Q: What surface does this antibody Fv cover on its target, a GreA/GreB family elongation factor from Bradyrhizobium?

Target: MTDENNLEGVIRMGSRVTYRDDETGASREIVLVYPHEANIELNRVSVLTPVGAALIGLSPGQRIDFETPHKRTRGLTVLAVSE

Starting Fv: VH: QVQLQESGPGLVKPSETLSLTCTVSGGSISSEFVSWGWIRQPPGKGLEWIGSIHDDGSTSYNPSLKSRVTISVDTSKNQFSLKMNSMTAADTAVYYCARERFELITEGGRRFSLLIVYWGQGTLVTVSS VL: QSALTQPPSVSGAPGQRVAISCTGSSANIGAGLYVHWYQQLPRTAPKLLIYGSSKRPSGVPDRFSGSQSGTSASLVITGLQPEDEADYFCQSYDFSLNALVFGTGTKVTVL

A: It covers a hydrophobic patch around M13, V47, L48, A53 and I56, bordered by Y34, P35, H36 and E37. Binder residues carry HC or LC (heavy or light chain), numbered sequentially along each chain; unprefixed residues are the target's. All structures and outcomes here are computed, not measured.

Q: What do HC R110P and HC R111V in CDR-H3 do, with LC L33A in CDR-L1?

A: Predicted affinity falls, and the candidate has no reliable pose. The arginines originally hydrogen-bond to the backbone of A53, I56 and L48, which proline and valine side chains cannot do. LC L33 only grazes L48.

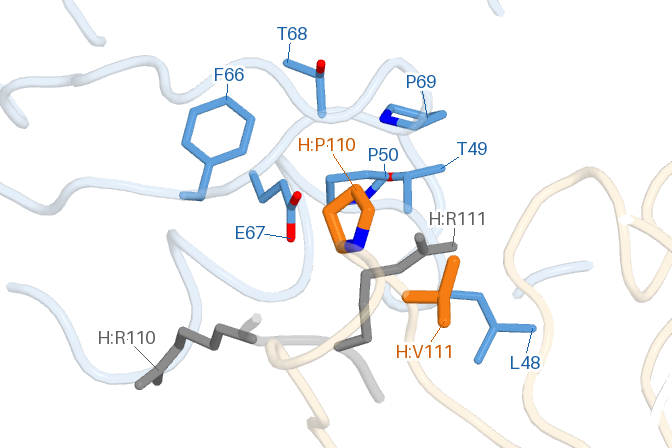
HC R110P and HC R111V overlaid on the earlier pose near L48 and P50, with old side chains gray, new ones orange and target residues blue. Here and below, any dashes link polar atoms that lie close in one sampled model; only those that persist from model to model count as bonds in the text.

Q: What about HC S60L in CDR-H2 with HC G108H in CDR-H3?

A: Predicted affinity falls, with placement uncertain. HC S60 rests against H36 and HC G108 brushes E67, so larger side chains may crowd either spot.

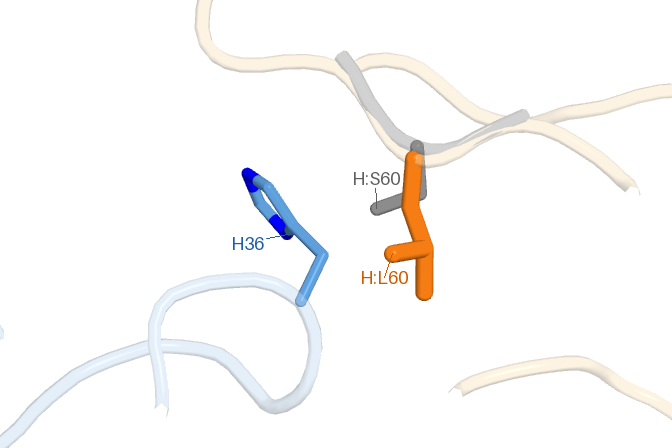
HC S60L overlaid on the earlier pose beside H36.

Q: And HC R110K with LC F95W in CDR-L3?

A: The pair lowers predicted affinity and leaves the pose unresolved. Lysine keeps the charge but lacks arginine's branched hydrogen-bonding group, while tryptophan may be too bulky where LC F95 meets L48.

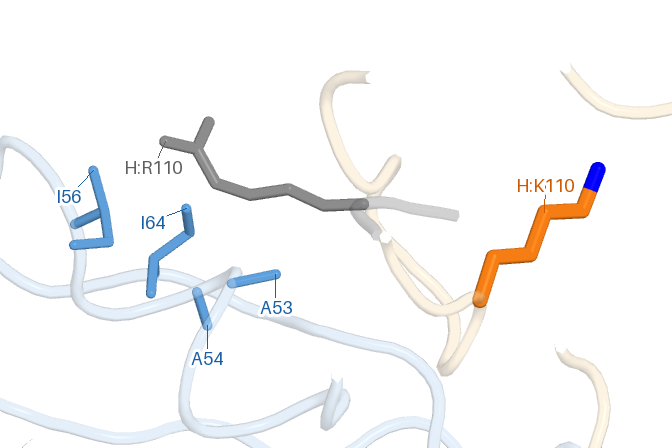
HC R110K overlaid on the earlier pose near A53, I56 and I64.

Q: How does HC G109T in CDR-H3 fare with LC L33N?

A: Predicted affinity drops, without a dependable pose. The original residues merely skim E67 and L48, respectively, so contacts explain little; the loop may need glycine's flexibility.

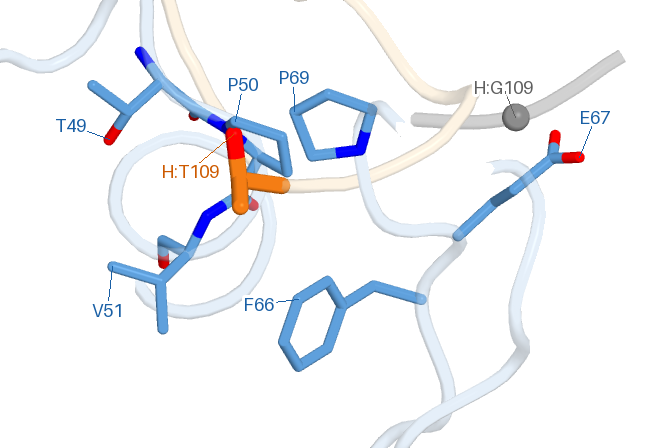
HC G109T overlaid on the earlier pose near P50 and E67.

Q: What follows from HC S60T and LC F95L?

A: Predicted affinity falls, and the docking is doubtful. Threonine adds a branch where serine meets H36, and leucine removes the aromatic ring against L48. Either could matter.

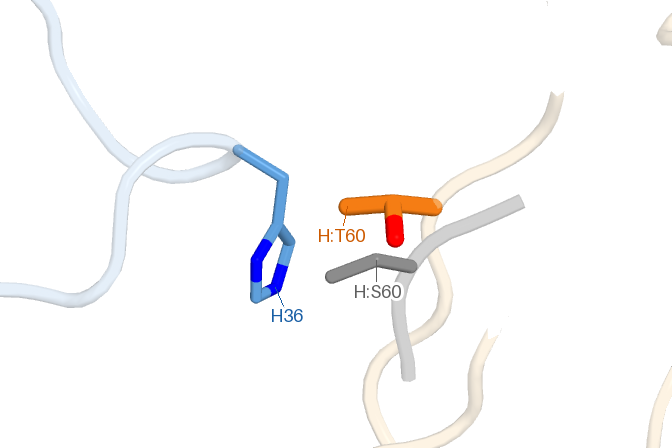
HC S60T beside H36.

Q: What about HC F33I in CDR-H1, HC G108E and LC Y93F in CDR-L3?

A: Down goes predicted affinity, with no trustworthy pose. HC F33 lies against M13 and I56, where isoleucine may fit differently. Glutamate could repel E67, and LC Y93, against P35 and L48, loses its hydroxyl.

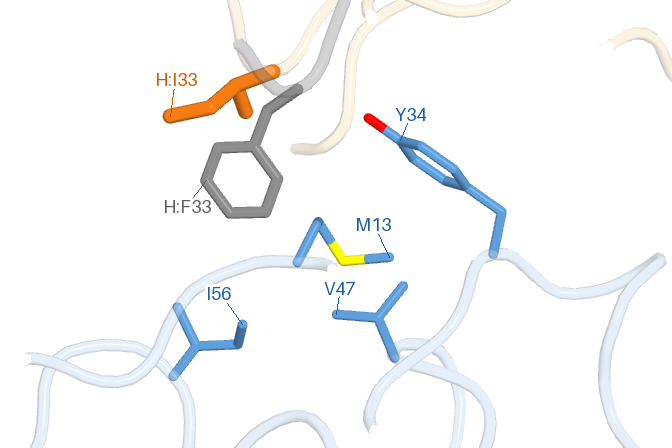
HC F33I overlaid on the earlier pose near M13 and I56.

Q: And HC S58L in CDR-H2, with HC F102H and HC F112L in CDR-H3?

A: Predicted affinity falls, and the geometry is uncertain. HC F102 nestles among Y34, P35, V47 and L48, a largely nonpolar site that may suit histidine poorly. HC F112 covers V47, A53 and I56, while HC S58 has only glancing contacts.

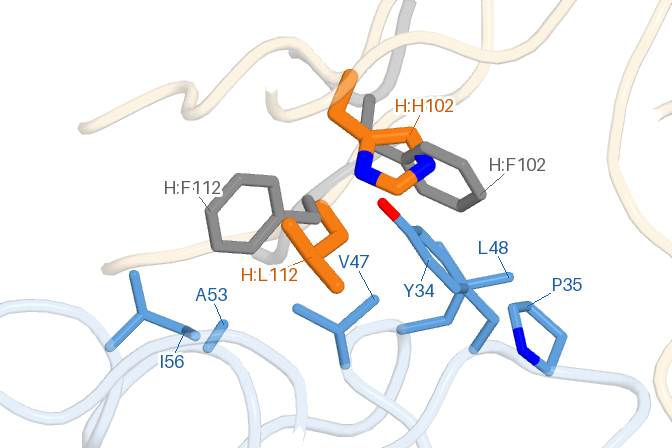
HC F112L and HC F102H overlaid on the earlier pose near Y34, V47, L48 and I56.

Q: What does HC F33L do with LC N98K in CDR-L3?

A: Predicted affinity rises, making this the working design. Leucine keeps the M13 contact, gives up I56 and gains a backbone hydrogen bond to Y34, perhaps because a smaller side chain lets the loop settle closer. LC 98 shifts from grazing P35 and H36 to grazing H36 and A38. Neither replacement is tested alone.

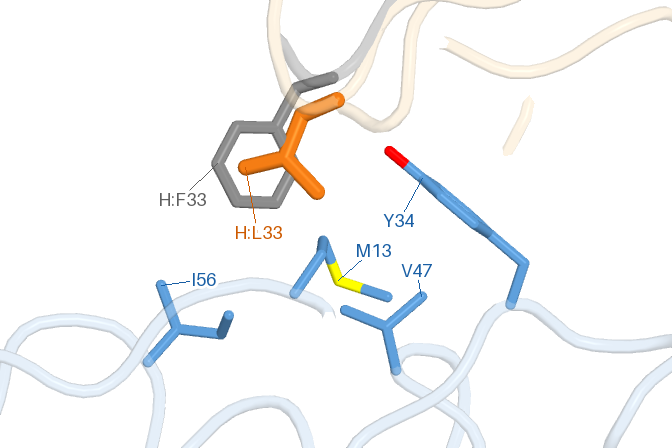
HC F33L near M13, Y34 and I56.

Q: What about HC H54F in CDR-H2 with HC F112M?

A: They raise predicted affinity, and both join the working design. Phenylalanine stays against Y34 and H36, though histidine's hydrogen bond to H36 goes. Flexible methionine keeps V47 and I56 and trades A53 for L48. At H36, HC S58 gains packing while HC T59 loses a backbone hydrogen bond. Better nonpolar fit may outweigh the lost bonds.

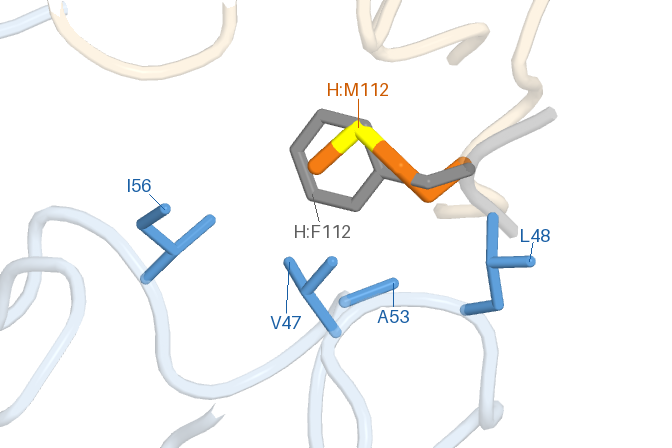
HC F112M among V47, L48, A53 and I56.

Q: And HC D56H with HC S58W, both in CDR-H2?

A: Predicted affinity falls. Histidine removes a negative charge near E37 but largely loses aspartate's contact with Y34. Tryptophan packs against and hydrogen-bonds to E37, giving up serine's hold on H36, and LC L33 loses its packing against L48. Those losses seem to dominate.

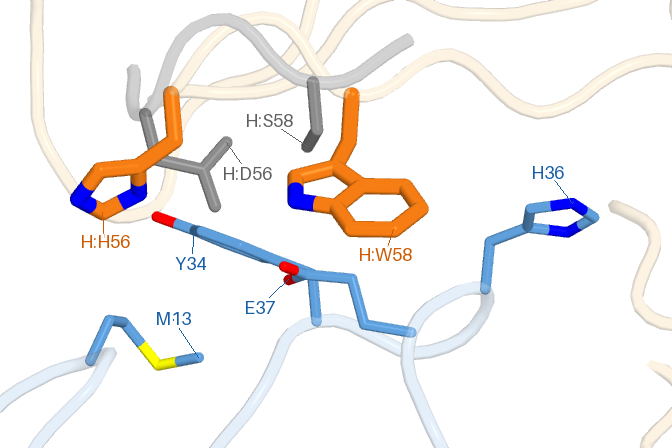
HC S58W and HC D56H near Y34, H36 and E37.

Q: How do HC G108F, HC R110H and LC L33I fare?

A: Predicted affinity falls sharply, with no credible pose. Histidine probably cannot reproduce arginine's bonds to the A53 and I56 backbone. Phenylalanine adds bulk near E67, and isoleucine reshapes a side chain resting on L48.

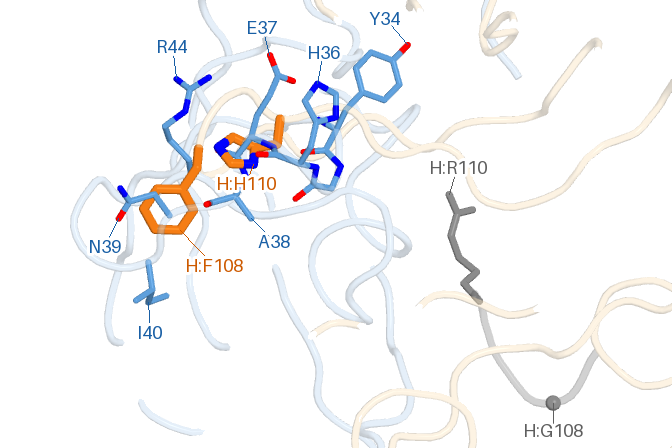
HC R110H and HC G108F overlaid on the earlier pose, with Y34, H36 and E37 drawn.

Q: What about HC V34I in CDR-H1 and HC L104I in CDR-H3?

A: The fall in predicted affinity is large, and the pose is unsettled. HC V34 has no consistent target contact and HC L104 only brushes A53, so the contacts don't explain it.

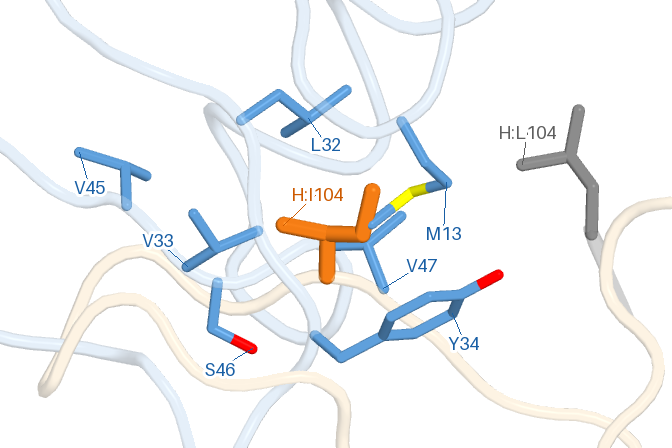
HC L104I overlaid on the earlier pose, with M13, Y34 and V47 drawn.

Q: And HC S60T, HC R111L and LC Y93M?

A: Predicted affinity drops steeply, with no convincing placement. Methionine removes the ring against P35 and L48, and threonine adds bulk beside H36. HC R111 only skims P50, A53 and E67 in the working design, but its charge may still help.

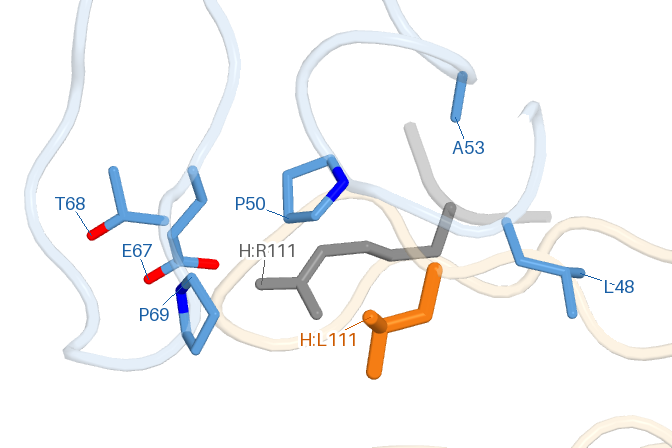
HC R111L overlaid on the earlier pose near P50, A53 and E67.

Q: What comes of HC S31E in CDR-H1, with HC D56S and HC T59V in CDR-H2?

A: Predicted affinity rises, and all three enter the working design. Serine keeps the Y34 contact and turns a like-charge encounter with E37 into a hydrogen bond. That is a plausible cause, though not isolated. Before and after, HC 31 has no persistent contact and HC 59 only grazes H36.

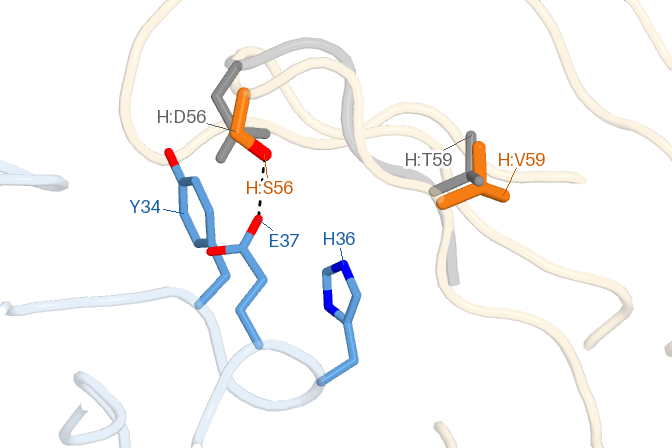
HC D56S and HC T59V near Y34, H36 and E37.

Q: What about HC E32R in CDR-H1, with HC V59T and HC S60A?

A: This candidate lowers predicted affinity. Glutamate lies against M13 and hydrogen-bonds to its backbone; arginine loses both interactions and sits against the similarly charged R12. The other two positions keep their contacts with H36.

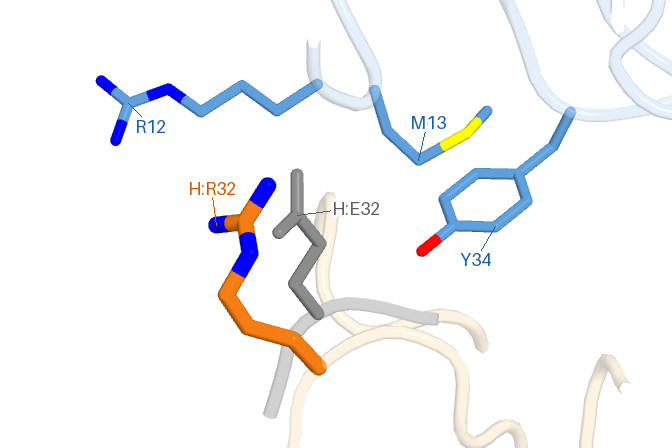
HC E32R near R12 and M13.

Q: And HC E32R with HC V34T, plus HC S113V in CDR-H3?

A: Predicted affinity falls. Arginine again gives up M13, this time just reaching D3. HC 34 and HC 113 still only brush Y34 and L48, respectively.

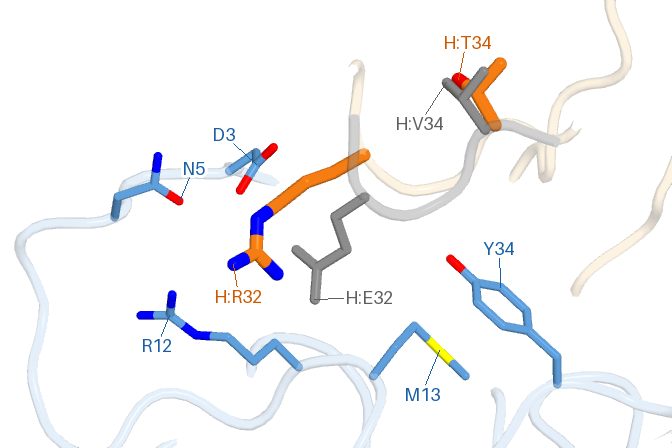
HC E32R and HC V34T near D3, M13 and Y34.

Q: What do HC E32R and HC S60A do together?

A: Predicted affinity declines, so this fall does not require HC V59T. Alanine still meets H36, while arginine leaves M13 for R12. The lost hold on M13 is the likeliest common cause, although HC E32R never appears alone.

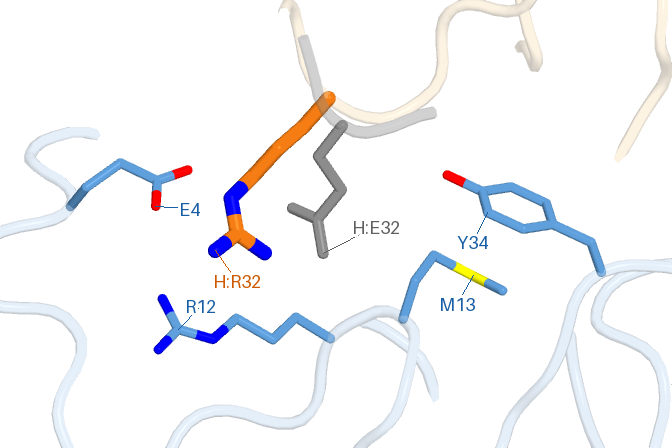
HC E32R near R12, M13 and Y34.

Q: Which design comes out best?

A: The one carrying HC S31E, HC F33L, HC H54F, HC D56S, HC T59V, HC F112M and LC N98K. Its predicted affinity is far above the start's, with moderate confidence in the interface.

Final Fv: VH: QVQLQESGPGLVKPSETLSLTCTVSGGSISEELVSWGWIRQPPGKGLEWIGSIFDSGSVSYNPSLKSRVTISVDTSKNQFSLKMNSMTAADTAVYYCARERFELITEGGRRMSLLIVYWGQGTLVTVSS VL: QSALTQPPSVSGAPGQRVAISCTGSSANIGAGLYVHWYQQLPRTAPKLLIYGSSKRPSGVPDRFSGSQSGTSASLVITGLQPEDEADYFCQSYDFSLKALVFGTGTKVTVL

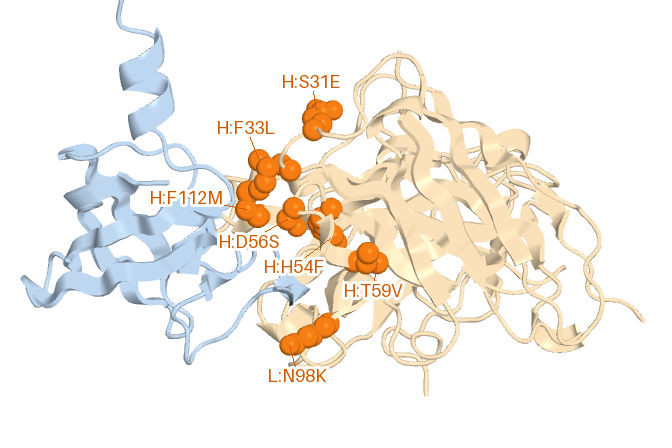
The final complex, with the target pale blue, the binder pale orange and changed side chains as orange spheres.

Q: What does this target want from a binder?

A: The predictions favor nonpolar cover for its hydrophobic patch: leucine at HC 33 against M13 and I56, methionine at HC 112 against V47, L48 and A53, and aromatic rings at HC 102, LC 93 and LC 95 around L48. Along the Y34 to E37 edge, they favor phenylalanine at HC 54, aspartate at HC 55 bonding to Y34, and small serines at HC 56, HC 58 and HC 60. Glutamate at HC 32 and arginine at HC 111 bond to the M13 and L48 backbone, while arginine at HC 110 rests on I64.

They disfavor like charges beside R12 or E37, bulk at HC 58 or HC 60, and replacing the CDR-H3 glycines or arginines. These preferences are inferences, since every candidate combines replacements.